Researcher: A phenylalanine stands out in one loop of this site, between an aspartate and a pair of glycines. The target is a periplasmic fimbrial chaperone protein from Enterobacterales, possibly a single domain of it.

Target sequence: MKGTPEDVAGNLRWVETGNKLKVENPTPFYMNLASVTVGGKPITGLEYIPPFADKTLNMPGGTRGDIEWSIITDFGGESHPFHYVLK

The starting design is a 92-residue minibinder: SPFTVKNGLRDIRENRKLLRLGSAEAREIVSRSLERSVREFAREAERVGFPPERIDEILSLARSFDARELKRGINLFTLQVNRFAHELELRQ

The two are predicted to dock like this:
């Protein structure tokens, strides 16, 4: 595949479903989450998302707001943050 | 049985805990443990039929490992363990 996961990590899609936060990976890359915050509050139990797949994370009760995330890069670093506004 | 994935994940968790101590001694312990964990994971991956180029990629971590870059080493190992776990999942 051309490019790196960092080039397209901004394409992750986030869906709230009750007390769960679903992340969808529409890319051909593994997306290994390094950090995730919702409304500034860190999410634990981070997952990797295989190519063209989705995963579900638990949200603490009452957690709402914009989502920020970063990934582990191919060189073992942490990407710049990406941002999504939950509706 | 997929004990190789479980062992890799356990080793990652233990090395992360030790690294939080922040001492030079803890970093040396993590450095040696991480190298051993990478080599053990590579051996198990080879046994279950992982392609040679993927084995070489895993082993390169042990050759380029630097105690001052332990967070990077753990992150790189995490990428390999997660990819291996997913590939095993696809075979089922």
């Amino acid at each position: 595949m051309k490019g790196t996961p960092e080039d397209v990590a901004g394409n992750l899609r986030w869906v709230e479903t009750g007390n769960k936060l679903k992340v969808e990976n529409p890319t051909p890359f593994y997306m290994n989450l390094a950090s995730v915050t919702v409304g500034g509050k860190p999410i634990t139990g981070l997952e990797y998302i295989p190519p063209f797949a989705d995963k579900t994370l638990n949200m603490p009760g009452g957690t709402r707001g914009d989502i920020e995330w970063s990934i582990i890069t191919d060189f073992g670093g942490e990407s710049h943050p990406f941002h999504y506004v939950l509706k | 049985s997929p004990f190789t994935v479980k062992n890799g994940l356990r080793d990652i968790r233990e090395n992360r805990k030790l690294l939080r101590l922040g001492s030079a001694e803890a970093r040396e312990i993590v450095s040696r443990s991480l190298e051993r964990s990478v080599r053990e994971f590579a051996r198990e991956a080879e046994r279950v039929g992982f392609p040679p180029e993927r084995i070489d990629e895993i082993l390169s971590l042990a050759r380029s490992f630097d105690a001052r870059e332990l967070k990077r080493g753990i992150n790189l190992f995490t990428l390999q363990v997660n990819r291996f776990a997913h590939e095993l999942e696809l075979r089922q």

How do the two meet?

Modeller: The binder lays its fourth helix across target loops carrying that residue, Phe75, along with Tyr30, Asn32, Tyr48 and Ile72. All structures and outcomes here come from prediction, with nothing measured at the bench. Each mutant is compared with the reference, the best design up to that point.

Researcher: What does Leu79Arg do to the binder?

Modeller: It ranks far worse. In the reference, Leu79 sits in helix 4 and rests against the target's Asn32 and Ile72. With arginine there is no reliable placement of the binder, so new contacts cannot be read. A long, charged side chain probably suits this spot poorly, since burying a charge is costly.

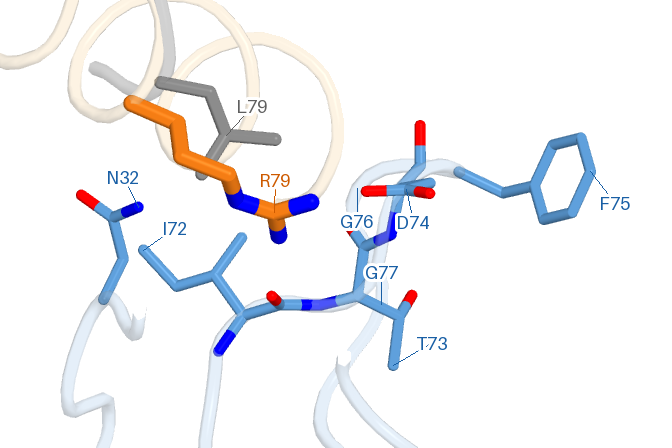
Leu79Arg near target Asn32, Ile72 and Asp74, with the old side chain in gray, the new one in orange and target residues in blue. Dashes in these pictures mark polar contacts in a single prediction; the text counts only contacts that most of the models share.

Researcher: And Asn75Trp?

Modeller: That also ranks far worse. The binder's Asn75, a turn earlier in the helix, lies against target Ile72 and Gly76 and hydrogen bonds to the Gly76 backbone. The mutant's pose is uncertain. Glycine lets a helix come close, and tryptophan may be too bulky to stay that close or preserve the bond.

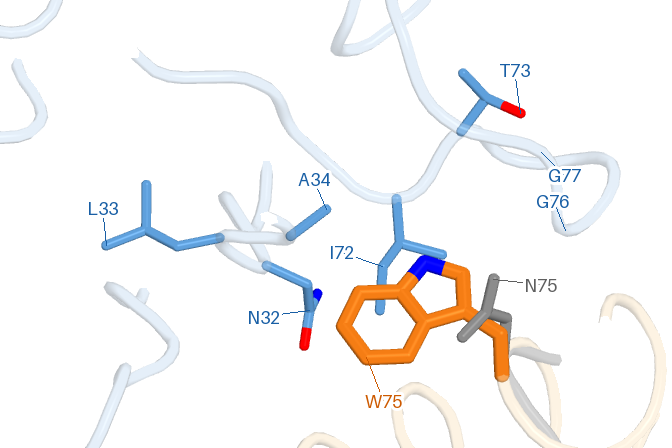
Asn75Trp with target Asn32, Ile72, Gly76 and Gly77.

Researcher: How does Asn82Arg fare?

Modeller: Far worse than the reference. The binder's Asn82 hydrogen bonds to target Asn32 and leans on Tyr48, whereas the mutant has no dependable pose. Arginine can donate hydrogen bonds too, but its much longer reach may overshoot a partner that a short amide meets comfortably.

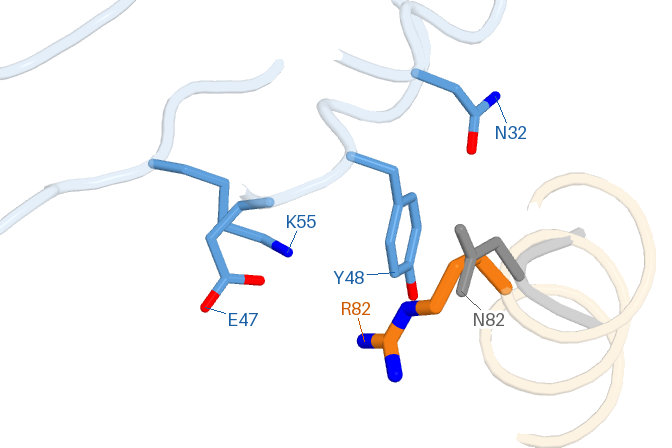
Asn82Arg with target Asn32, Glu47 and Tyr48.

Researcher: What about Ala85Gly?

Modeller: It ranks far worse. The binder's Ala85 only grazes target Tyr48, so its contacts hardly explain why the predicted complex becomes uncertain. Alanine favors a helix and glycine loosens one, so the cost may lie in the stability of helix 4.

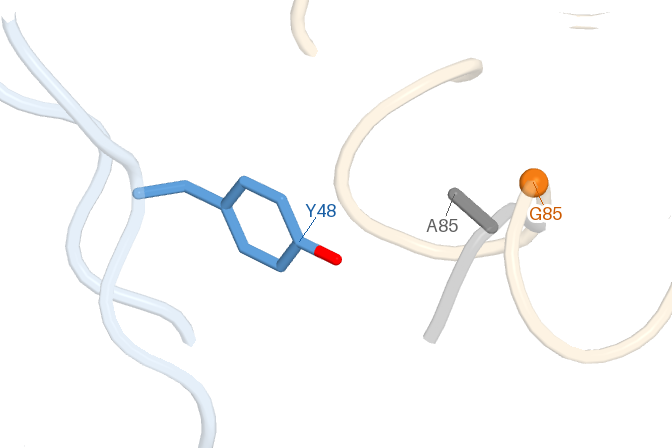
Ala85Gly beside target Tyr48.

Researcher: Where does Leu79Trp land?

Modeller: Far below the reference. Leucine's fit against target Asn32 and Ile72 gives way to an unreliable pose. Tryptophan is largely hydrophobic, so that property alone seems insufficient here. Its broad, rigid ring may not fit the space that leucine fills.

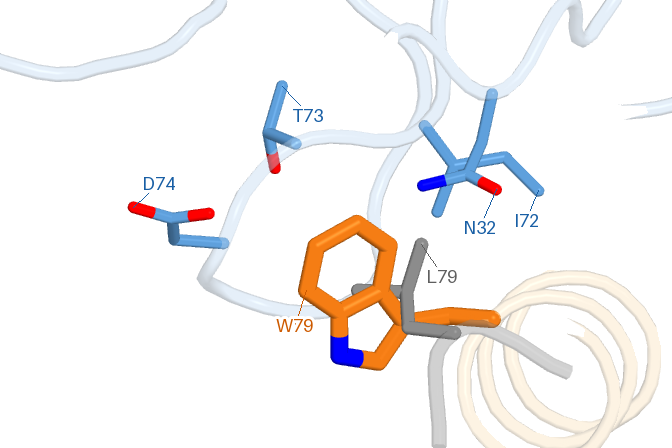
Leu79Trp with target Asn32, Ile72, Thr73 and Asp74.

Researcher: What happens with His86Met?

Modeller: The mutant ranks far worse. The binder's His86, toward the end of helix 4, nestles against target Tyr30, Tyr48 and Pro50. With methionine, the prediction settles on no clear arrangement. A flexible chain presumably cannot replace a compact, polar ring among those target rings.

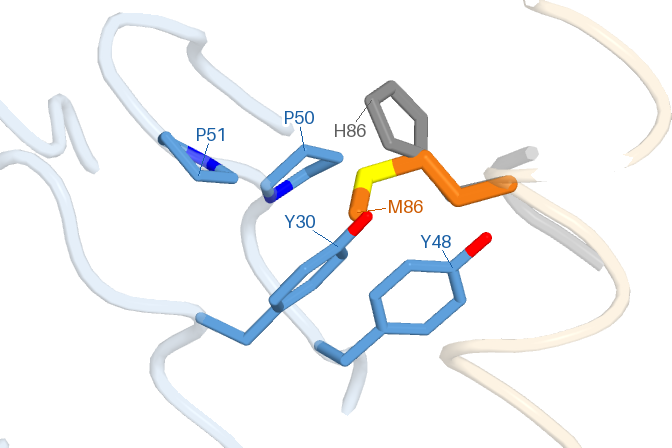
His86Met with target Tyr30, Tyr48, Pro50 and Pro51.

Researcher: And Thr78Ala?

Modeller: It comes out far worse. The binder's Thr78 touches target Ile72, as Asn75 and Leu79 do, and the alanine mutant cannot be placed with confidence. Alanine suits helices well, so the likelier loss is the branched side chain that helps cover the isoleucine.

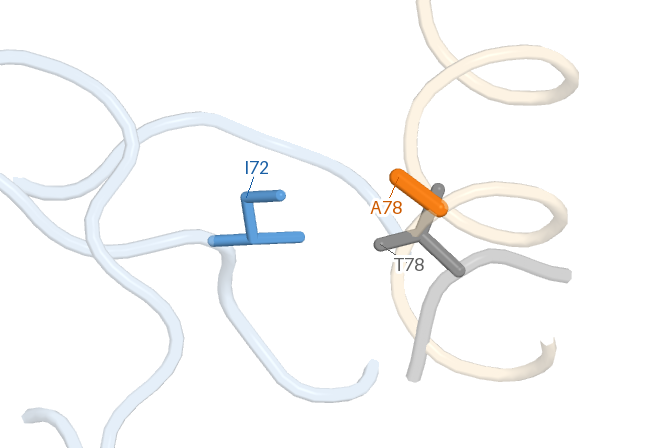
Thr78Ala beside target Ile72.

Researcher: How does Arg83Glu compare?

Modeller: It ranks far worse. The binder's Arg83 lies against target Tyr30, and no trustworthy pose remains with glutamate. Arginine offers an aromatic ring a long, flat, positively charged surface. Glutamate is shorter and negative, near a site that already has acidic residues, so either difference could matter.

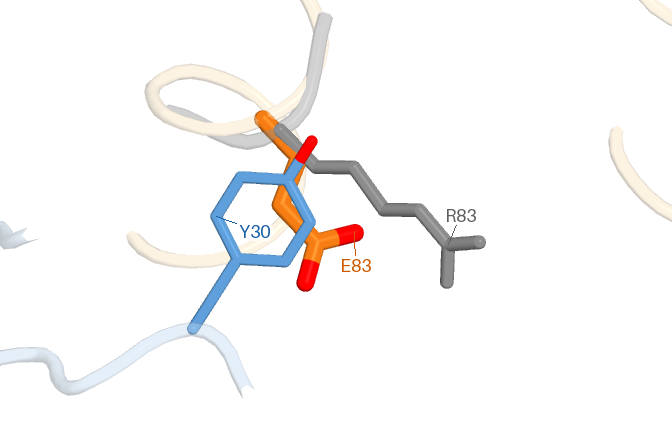
Arg83Glu beside target Tyr30.

Researcher: What is the result for Asn82Tyr?

Modeller: Far worse, again. The reference has the hydrogen bond to target Asn32 and the contact with Tyr48, while the mutant's position is unresolved. Tyrosine and arginine differ chemically but are both much larger than asparagine, which suggests that this position needs a small polar group.

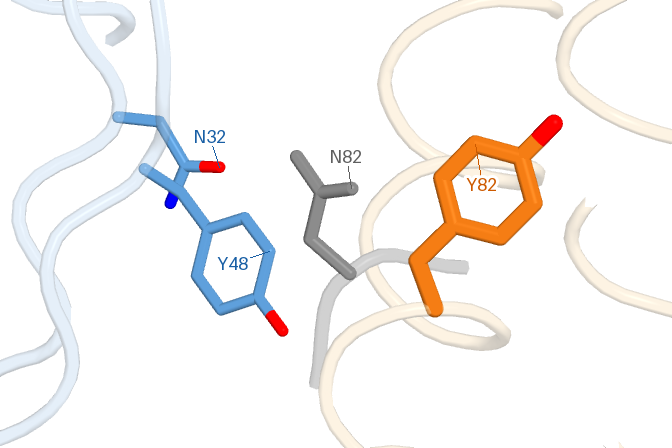
Asn82Tyr with target Asn32 and Tyr48.

Researcher: What does Leu79Lys give?

Modeller: A design that ranks far worse, with no dependable pose to replace leucine's packing on target Asn32 and Ile72. Lysine is slimmer than arginine, but still brings a charge to a partly nonpolar patch. The nearby target Asp74 apparently does not compensate.

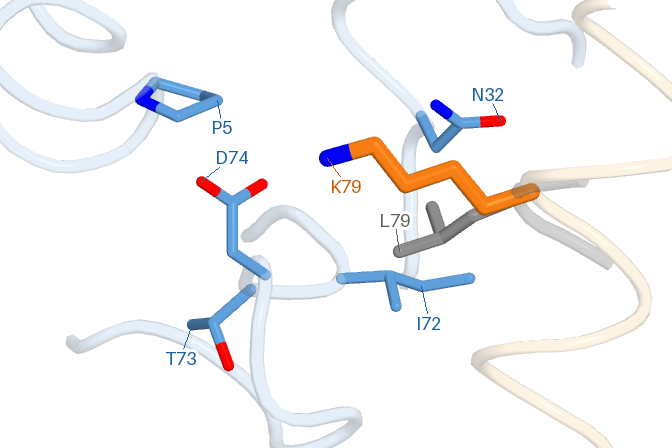
Leu79Lys with target Asn32, Ile72 and Asp74.

Researcher: And Leu79Asn?

Modeller: This ranks far worse too, and the binder's placement is again uncertain. Asparagine is neutral and close to leucine in shape, but offers target Ile72 a polar amide and is less at home in a helix. Taken together, the substitutions suggest that position 79 needs both moderate size and nonpolar character.

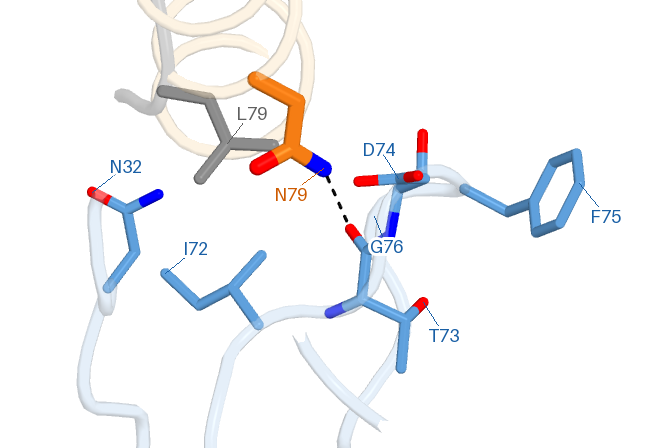
Leu79Asn with target Asn32, Ile72 and the loop through Gly76.

Researcher: How does His86Phe do?

Modeller: It ranks far worse. Phenylalanine keeps a flat ring where histidine meets target Tyr30, Tyr48 and Pro50, yet yields no convincing complex. Aromatic character is apparently not enough. Histidine's smaller size or its ring nitrogens, which methionine also lacks, may be what counts.

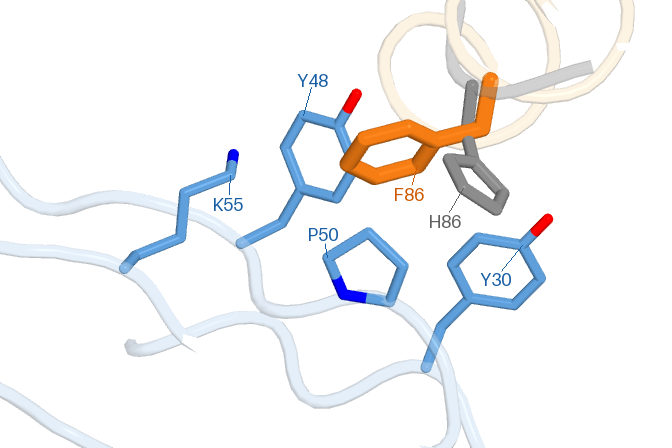
His86Phe with target Tyr30, Tyr48 and Pro50.

Researcher: What about Leu9Lys?

Modeller: It ranks better and becomes the reference. The binder's Leu9, in helix 1, has no consistent contact with the target, while lysine forms a salt bridge with target Glu47. The gain plausibly comes from adding a complementary charge at the edge of the site while leaving the helix 4 side chains intact.

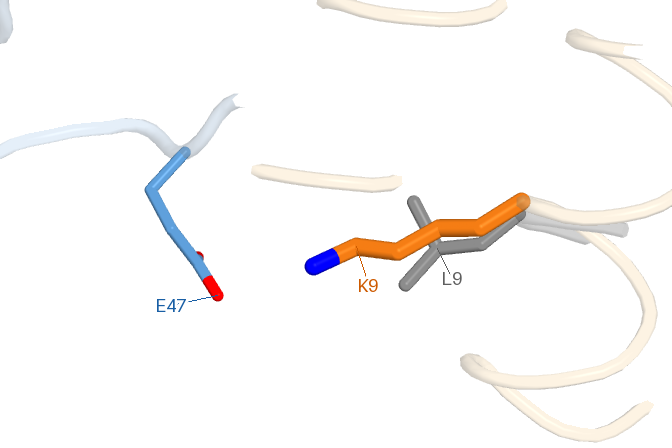
Leu9Lys beside target Glu47.

Researcher: With Lys9 in place, what does Arg72Pro do?

Modeller: That mutant ranks far worse. The binder's Arg72, early in helix 4, hydrogen bonds to the backbone of target Phe75 and rests on Gly76. With proline, the pose becomes unreliable. Proline has no hydrogen bond donor and can distort a helix, and either effect could be responsible.

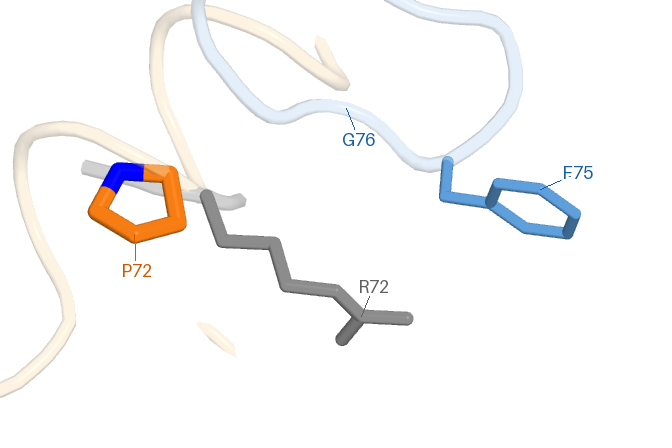
Arg72Pro with target Phe75 and Gly76.

Researcher: And Phe65Lys?

Modeller: It ranks better, so the reference now carries both Lys9 and Lys65. Position 65 is in a binder loop, and neither side chain makes lasting contact with the target. The differences appear elsewhere. The binder's Arg54 gains a hydrogen bond to the backbone of target Asp74, and Arg83 regains its packing on target Tyr30, while the binder's Lys71 loses a salt bridge to target Glu78. The loop may settle differently, but the contacts offer no direct explanation.

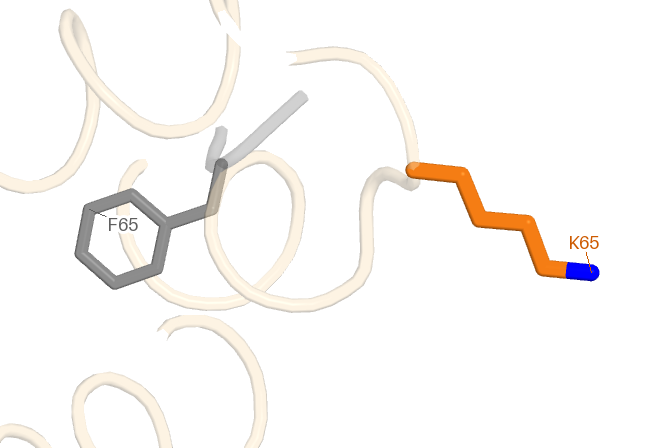
Phe65Lys, with no target residue close enough to be drawn.

Researcher: How does His86Leu fare on that background?

Modeller: It ranks far worse. In this reference, His86 packs against target Tyr30, Tyr48 and Pro50, hydrogen bonds to Tyr30, and makes a backbone hydrogen bond with Tyr48. Leucine keeps only the packing on Tyr30, and the binder's Arg83 loses its own contact with that tyrosine. Like methionine and phenylalanine, leucine lacks histidine's polar ring, which seems to anchor this end of the helix.

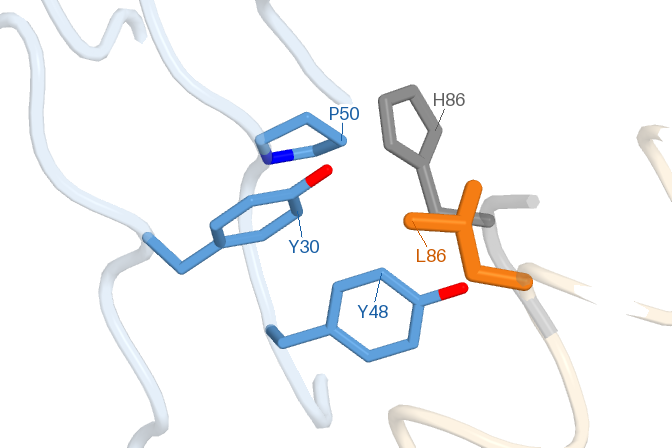
His86Leu with target Tyr30, Tyr48 and Pro50.

Researcher: Which design is best overall?

Modeller: Leu9Lys+Phe65Lys, which ranks far better than the starting design and has a confidently predicted interface.

Its sequence is: SPFTVKNGKRDIRENRKLLRLGSAEAREIVSRSLERSVREFAREAERVGFPPERIDEILSLARSKDARELKRGINLFTLQVNRFAHELELRQ

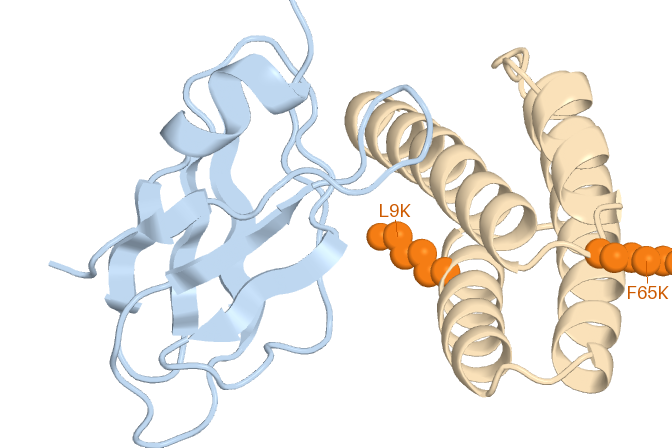
The whole final complex, with the target in pale blue, the binder in pale orange and the side chains that differ from the start as orange spheres.

Researcher: So what does this target want from a binder?

Modeller: The predictions favor a helix fitted closely to the target's loops. At one end, the binder's Arg72 and Asn75 hydrogen bond to the backbone of target Phe75 and Gly76, and its Leu76, never varied, packs against both. In the middle, binder Thr78 and Leu79 cover target Ile72, with a branched side chain preferred at 78 and a medium-sized nonpolar one at 79. Further along, the short amide of binder Asn82 pairs with target Asn32, binder Arg83 lies on Tyr30, and binder His86 sets a small polar ring among Tyr30, Tyr48 and Pro50.

They disfavor bulky replacements at binder positions 75, 79 and 82, polar or charged ones at 79, trimming 78 to alanine, glutamate at 83 and nonpolar substitutes at 86. Proline at 72 and glycine at 85 are also best avoided.

The room for improvement appears outside that helix, where lysines replace hydrophobic residues at binder positions 9 and 65. The reasons are less secure, since Lys65 acts indirectly and the Lys9 salt bridge to target Glu47 is not among the final design's contacts. What the predictions favor is keeping the binding face of helix 4 intact and adjusting the positions around it.